# Designing a nanobody against Cro

The target is the DNA-binding transcriptional regulator Cro, from Burkholderiales.

Target sequence: MTIRKTEAIEMLGGSTREVAAALGVSYQAVDKWPDVLSDKVADRVLAAWTRRNVEGLPPPFAKSASQPQSGQEAVHG

Starting nanobody, numbered sequentially along the chain: QVQLVESGGGLVQAGGSLRLSCAASGFTDDNYVMAWFRRAPGKEREFVAYIIVSSGRTEYTDSVKGRFTISRDHAKNTVSLQMNSLRPEDTAVYYCAKLVPISGKAEEYWGQGTRVTVSA

Predicted starting complex, target first:
């Protein structure tokens, strides 16, 4: 399955300007993208999205997680 | 239904190796990322490695480069983390995660974690 231009825009901030900034390309370059992205462009989009998301991921345990107990795995989901 | 099941954790001596596995079920799309994170006692969760499933592109946090390898077994729909030259500071609970692009935010799926203890 491929990535559509509209999906890439939503993944990288919701605007053509934000996508261009994330990929280091001009606004016009993104604006001219076809509806379905090439494999190369899709990979760059996924990589940029991934770097953003692994750094910004909220831990699933940040608010509701208990501290780990000795010998128990109850809260490390 | 999305389910992630980690396995392969345990106790190992420094310098040793372990292979973690993450079995993923309920996924029908290749547009996602599999990642490993870890949480050492008293510390916040940190990124370890990811693989983009569609392209095979990987990236590692600096402290594990050259020692850990993330890979995908296409036939088994599993992702593995081969951990070599283990150090006591690698002691942590290791979590498998699936990240699916949705709008400007990931849809996140997490496993329960598998404990790795590296003794000096």
């Amino acid at each position: 399955m491929t990535i559509r231009k509209t999906e890439a825009i939503e993944m990288l901030g919701g605007s053509t300007r934000e996508v261009a900034a994330a990929l280091g390309v001009s606004y016009q370059a993104v604006d001219k993208w076809p509806d379905v992205l090439s494999d190369k462009v899709a990979d760059r989009v996924l990589a940029a999205w991934t770097r953003r998301n692994v750094e910004g991921l909220p831990p699933p345990f940040a608010k509701s997680a208990s501290q780990p107990q000795s010998g128990q795995e109850a809260v490390h989901g | 239904q999305v389910q992630l099941v980690e396995s392969g954790g345990g106790l190992v001596q420094a310098g040793g190796s372990l292979r973690l596995s993450c079995a993923a079920s309920g996924f029908t799309d290749d547009n996602y990322v599999m990642a490993w994170f870890r949480r050492a006692p008293g510390k916040e969760r940190e990124f370890v490695a990811y693989i983009i499933v569609s392209s095979g592109r990987t990236e590692y946090t600096d402290s594990v480069k050259g020692r850990f390898t993330i890979s995908r077994d296409h036939a088994k729909n599993t992702v593995s983390l081969q951990m070599n030259s283990l150090r006591p500071e690698d002691t942590a609970v290791y979590y498998c995660a699936k990240l699916v692009p949705i709008s400007g935010k990931a849809e996140e799926y997490w496993g329960q974690g598998t404990r790795v203890t590296v003794s000096a």

All structures and binding outcomes here are computed predictions, not measurements.

## 1. K105N

What happens when a lysine in the nanobody's CDR3 loop becomes asparagine?

Prediction: K105N is level with the starting design, which remains the parent sequence. The binding pose shifts, but neither side chain keeps a steady contact with Cro, which probably explains why the lost charge matters so little.

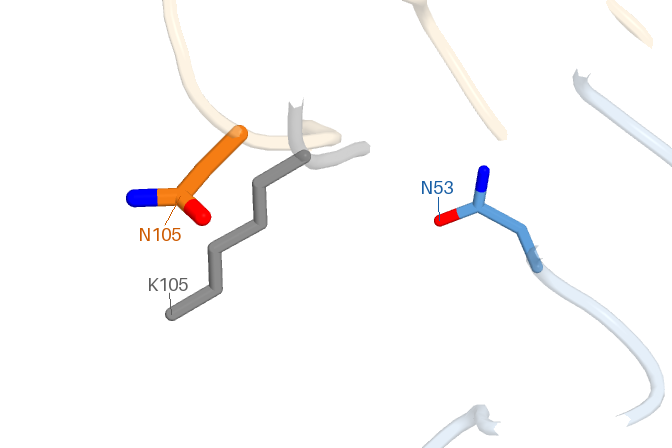
K105N near Cro's N53, with the old side chain in gray, the new one in orange and the target in blue. These views use one predicted model apiece and draw its polar contacts as dashes; the description keeps to bonds found in a majority of the models.

## 2. P101D

How does aspartate compare with proline in CDR3?

Prediction: P101D is inferior by the score. The proline rests against Cro's M11, L46 and W49, while the mutant cannot be placed reliably on the target. A charged group likely suits this hydrophobic patch poorly, and the loop may also miss proline's rigidity.

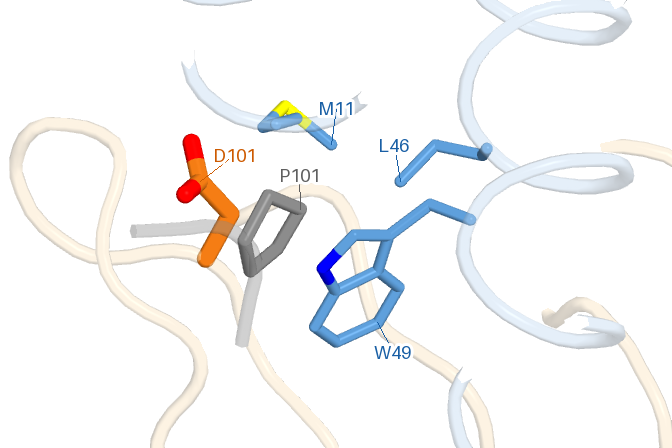
P101D with Cro's M11, L46 and W49.

## 3. S103E

What does glutamate do in place of a CDR3 serine?

Prediction: S103E leaves the modelled interaction about as strong as before, and the change is not kept. Both side chains only graze Cro's E10, so the added negative charge may be too peripheral to matter. The pose moves, and the nanobody's R57 now packs against Cro's D43, already its salt-bridge partner.

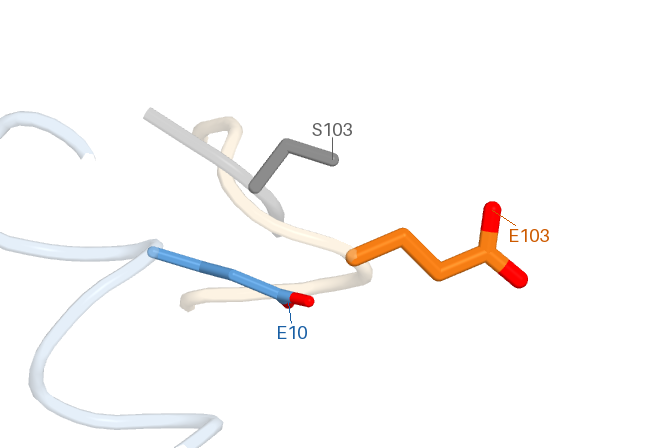
S103E beside Cro's E10, with the parent overlaid on the new pose.

## 4. D29I

What if an aspartate in CDR1 becomes a hydrophobic isoleucine?

Prediction: D29I roughly ties with the parent sequence, which stays as it is. The aspartate just brushes Cro's M1, and in the shifted pose isoleucine has no lasting contact. A hydrophobic side chain presumably offers little without a surface to cover.

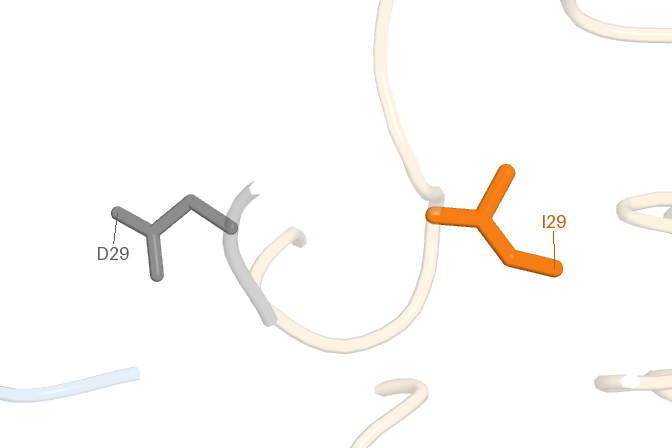
D29I with the parent overlaid on the new pose and no target residue close enough to draw.

## 5. S54A

Does it matter if a CDR2 serine loses its hydroxyl?

Prediction: With S54A, the modelled interaction gets stronger. Serine makes only glancing contact with Cro's L46, whereas alanine settles against Cro's M1 as the pose adjusts. A small nonpolar side chain is plausibly a better neighbour for methionine. The change joins the parent sequence.

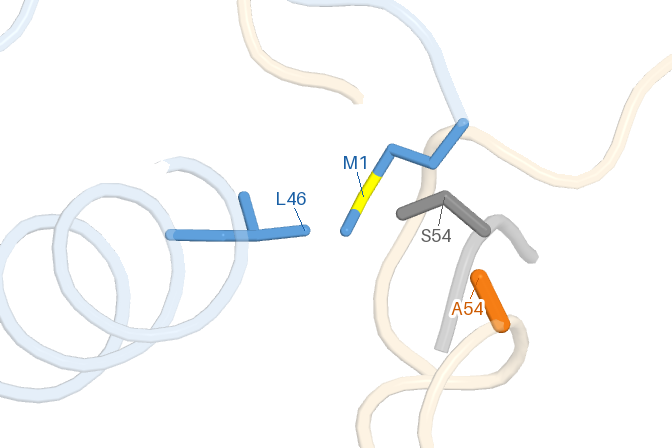
S54A with Cro's M1 and L46.

## 6. I52W

How does tryptophan fare in place of isoleucine in CDR2?

Prediction: I52W is far inferior by the score. Isoleucine lies against L46 and A47 on a Cro helix, and with tryptophan no dependable pose emerges. The large double ring probably cannot fit the space that isoleucine fills.

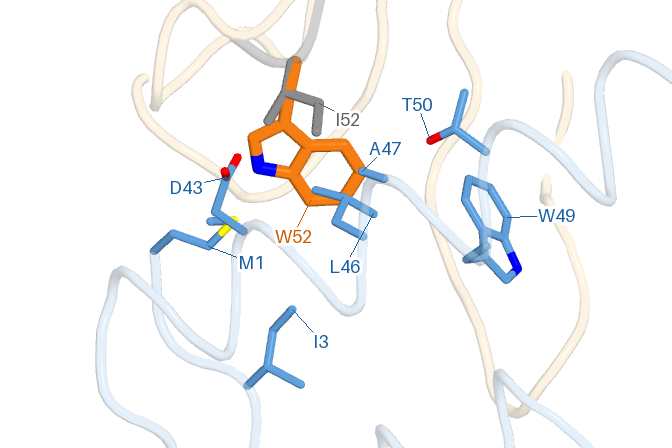
I52W overlaid on the parent's pose, among Cro residues including M1, L46, A47 and T50.

## 7. N31V

What follows from exchanging a CDR1 asparagine for valine?

Prediction: N31V makes the modelled interaction much stronger. Asparagine contacts only Cro's M1, but valine nestles among M1, I3 and L46. The pose shifts, and the nanobody's I52 also reaches M1. These three target residues are all hydrophobic, so they likely favor valine's methyl groups over a polar amide that is costly to remove from water. The parent sequence now carries N31V and S54A.

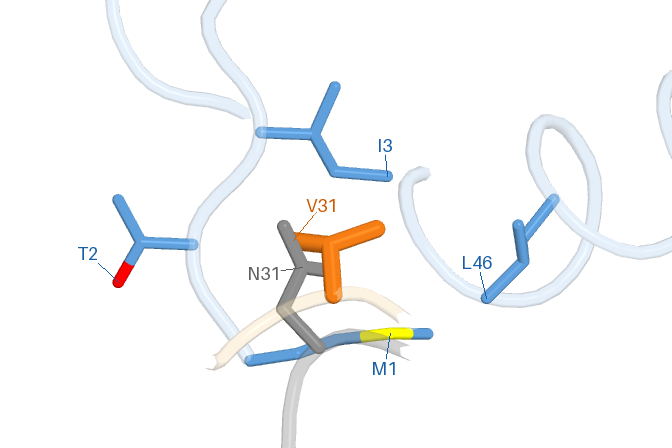
N31V with Cro's M1, T2, I3 and L46, the parent overlaid on the new pose.

## 8. L99I

Are leucine and its isomer isoleucine interchangeable in CDR3?

Prediction: By the score, L99I is far inferior. Both residues lean on Cro's W49, and in the altered pose the nanobody's I99 and E108 each pick up Cro's L57. These added contacts do not explain the loss. One possibility is that the site depends on leucine's exact shape, which branches farther from the backbone.

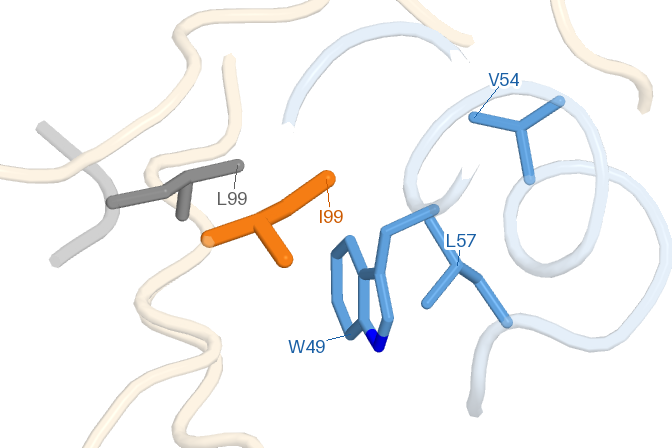
L99I with Cro's W49, V54 and L57.

## 9. R57Q

What is the effect of turning a CDR2 arginine into neutral glutamine?

Prediction: The modelled interaction gets much weaker with R57Q. Arginine lies along Cro's D43 and A47 and forms a salt bridge with D43, while the mutant has no trustworthy pose. Glutamine is shorter and cannot form that bridge, a loss that seems to outweigh any relief from repulsion by Cro's nearby R51.

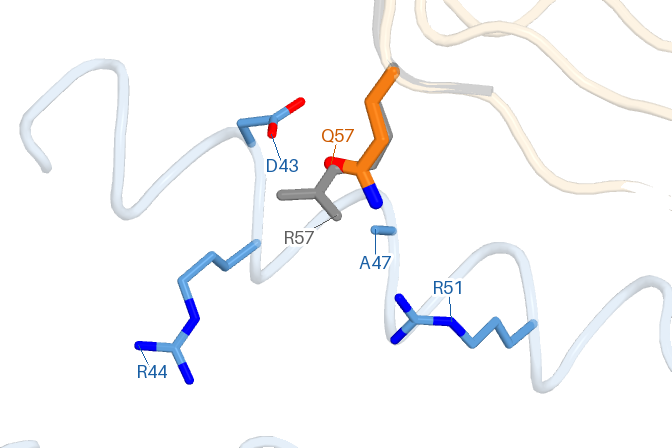
R57Q overlaid on the parent's pose, with Cro's D43, R44, A47 and R51.

## 10. I52V

What happens when I52 in CDR2 is shortened by one carbon?

Prediction: I52V scores as far inferior to the parent sequence. Isoleucine now touches Cro's M1, L46 and A47, and with valine the nanobody's placement becomes uncertain. Since tryptophan also does poorly, the position appears to need a particular fit as well as hydrophobicity.

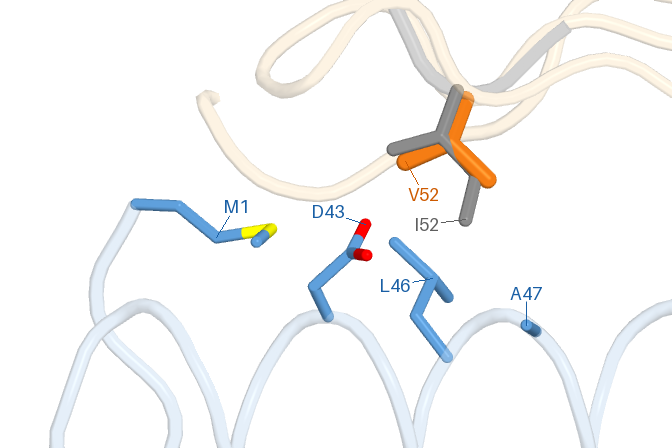
I52V with Cro's M1, D43, L46 and A47.

## 11. L99F

How does an aromatic phenylalanine compare with leucine in CDR3?

Prediction: L99F greatly weakens the modelled interaction. The ring keeps leucine's contact with Cro's W49 and adds V54. However, the pose shifts, parting the nanobody's I52 from Cro's M1 and moving its R57 away from Cro's like-charged R51. A different shape at position 99 may cost more across the interface than it gains locally.

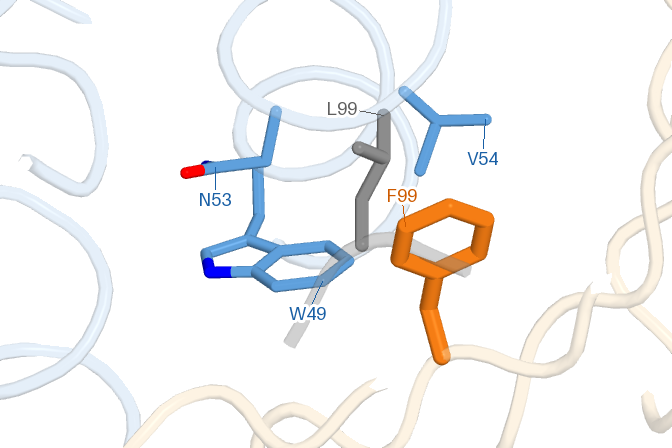
L99F with Cro's W49, N53 and V54.

## 12. E108F

What does phenylalanine do in place of a glutamate late in CDR3?

Prediction: E108F is superior by the score. Glutamate only skims Cro's P60 and F61, whereas phenylalanine, with a shift in pose, packs against F61. Pairing two aromatic rings likely buries nonpolar surface that a carboxylate covers poorly. The change enters the parent sequence alongside N31V and S54A.

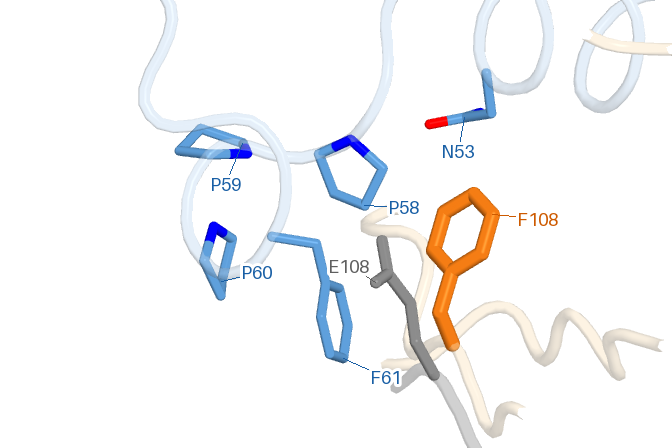
E108F with Cro's N53, P58, P59, P60 and F61.

## 13. Y50D

What if a CDR2 tyrosine becomes aspartate?

Prediction: Y50D gives a much weaker modelled interaction. The tyrosine covers T50 on Cro's helix, and the mutant finds no convincing pose. Aspartate probably leaves a gap where the ring sits, while bringing a charge into the interface.

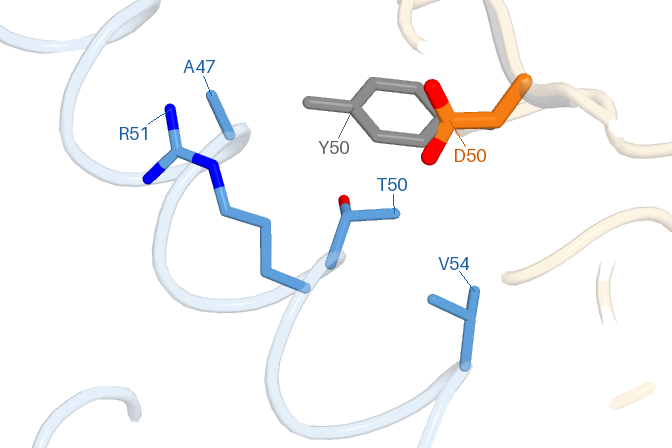
Y50D overlaid on the parent's pose, with Cro's A47, T50, R51 and V54.

## 14. S55K

How does the design respond to lysine in place of a CDR2 serine?

Prediction: The S55K mutant is far inferior by the score. Serine hydrogen-bonds to Cro's D43, while lysine rests against it without forming a salt bridge. As the pose moves, the nanobody's D30 loses both its contact with Cro's M1 and its hydrogen bond to the T2 backbone. The nanobody's V33 also comes away from Cro's L46. A short, well-placed hydroxyl seems to count for more here than an opposite charge.

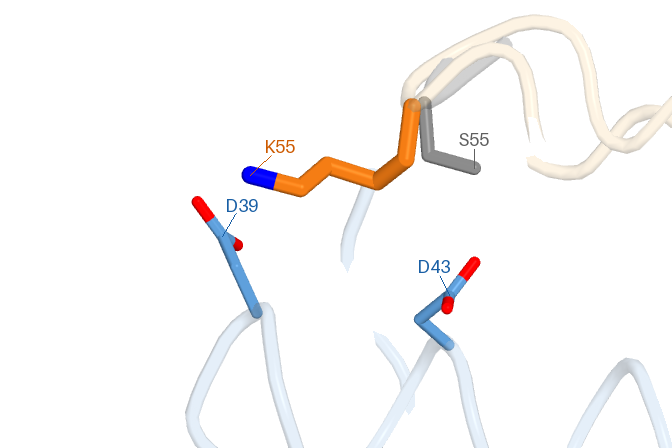
S55K with Cro's D39 and D43, the parent overlaid on the new pose.

## 15. L99Y

What does tyrosine, a ring with a polar tip, do at position 99 in CDR3?

Prediction: With L99Y, the modelled interaction gets much weaker. Tyrosine extends beyond leucine's partner, Cro's W49, to N53 and V54. In the shifted pose, the nanobody's D30 and I52 both lose Cro's M1, and D30 no longer bonds to the T2 backbone. As with phenylalanine, new local contacts seem to come at the expense of the overall fit.

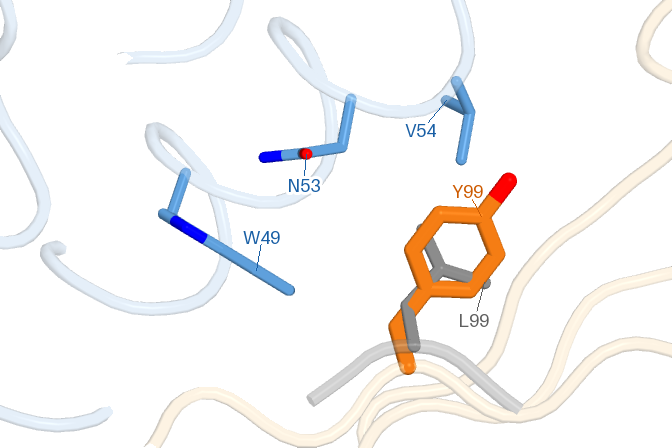
L99Y with Cro's W49, N53 and V54, the parent overlaid on the new pose.

## 16. I52V alongside E108F

How does valine at position 52 in CDR2 fare now that the parent sequence carries F108?

Prediction: I52V is again far inferior by the score. This time the mutant has a defined but shifted pose, in which valine retains Cro's M1 and L46 and loses A47. That suggests isoleucine's extra carbon is needed to span the patch.

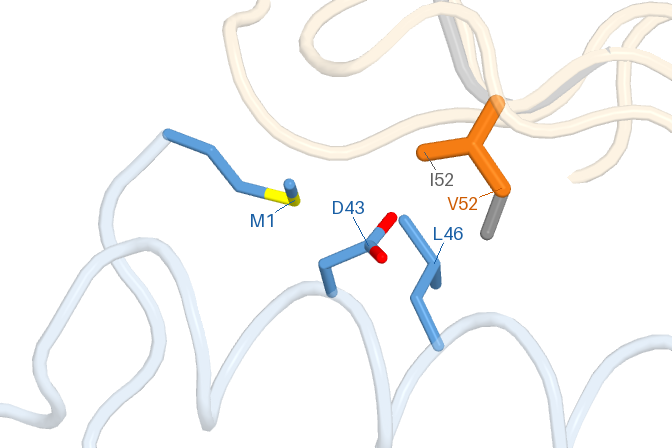
I52V with Cro's M1, D43 and L46, the parent overlaid on the new pose.

## 17. L99W

What happens with tryptophan at position 99 in CDR3?

Prediction: L99W sharply weakens the modelled interaction. Leucine sits against Cro's W49, but the mutant cannot be positioned with confidence. Crowding is plausible, although isoleucine's poor showing implies that shape matters as well as size.

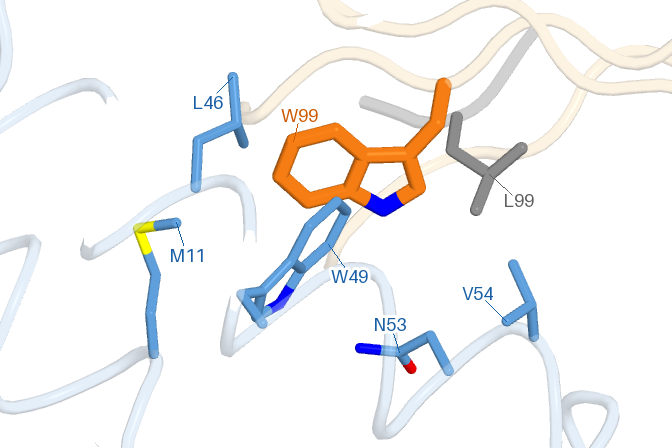
L99W overlaid on the parent's pose, with Cro's M11, L46, W49, N53 and V54.

## 18. I52Y

How does tyrosine compare with isoleucine at position 52 in CDR2?

Prediction: By the score, I52Y is far inferior. Isoleucine fits against Cro's M1, L46 and A47, while tyrosine yields no reliable pose. A long, flat ring with a polar end is probably a poor match for this compact nonpolar site.

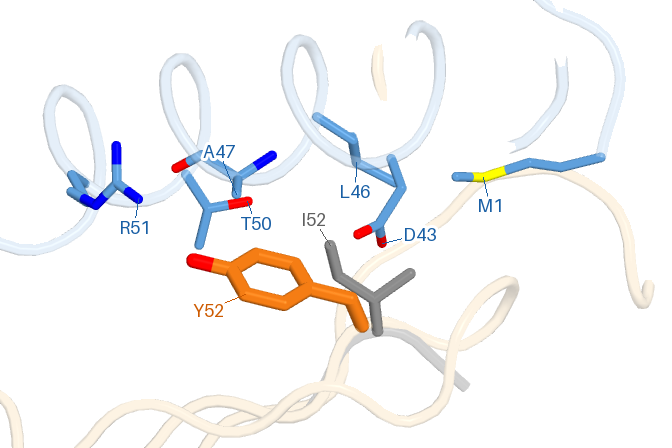
I52Y overlaid on the parent's pose, among Cro residues including M1, D43, L46 and A47.

## What Cro wants from a binder

The best design combines N31V, S54A and E108F. It is far superior to the start by the score, and its interface is predicted with confidence.

Final sequence: QVQLVESGGGLVQAGGSLRLSCAASGFTDDVYVMAWFRRAPGKEREFVAYIIVASGRTEYTDSVKGRFTISRDHAKNTVSLQMNSLRPEDTAVYYCAKLVPISGKAEFYWGQGTRVTVSA

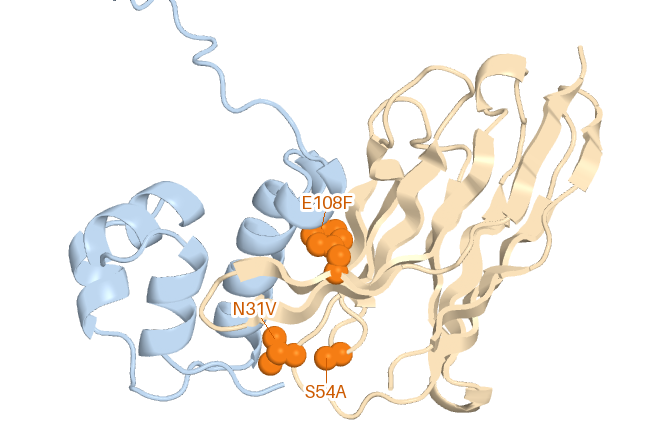
The final complex, with Cro in pale blue, the nanobody in pale orange and the side chains changed by N31V, S54A and E108F as orange spheres.

The predictions favor compact hydrophobic side chains against Cro's M1, I3, L46 and A47: valine at nanobody position 31, isoleucine at 52 and alanine at 54. They also favor leucine at 99 and proline at 101 against Cro's W49, tyrosine at 50 over Cro's T50, and an aromatic ring at 108 beside Cro's F61.

Among polar contacts, the predictions favor keeping the nanobody's S55 and R57, which give Cro's D43 a hydrogen bond and a salt bridge. In the final model, the nanobody's E59 also pairs with Cro's R51, and its framework residues F37 and F47 cover Cro's V54, though no mutant tests these.

The changes to avoid, by these predictions, are reshaping I52 or L99, putting aspartate at 50 or 101, and disturbing the partners of Cro's D43. Even close substitutes such as I52V and L99I carry a large predicted cost, while the changes tried at the peripheral nanobody positions 29, 103 and 105 make little difference.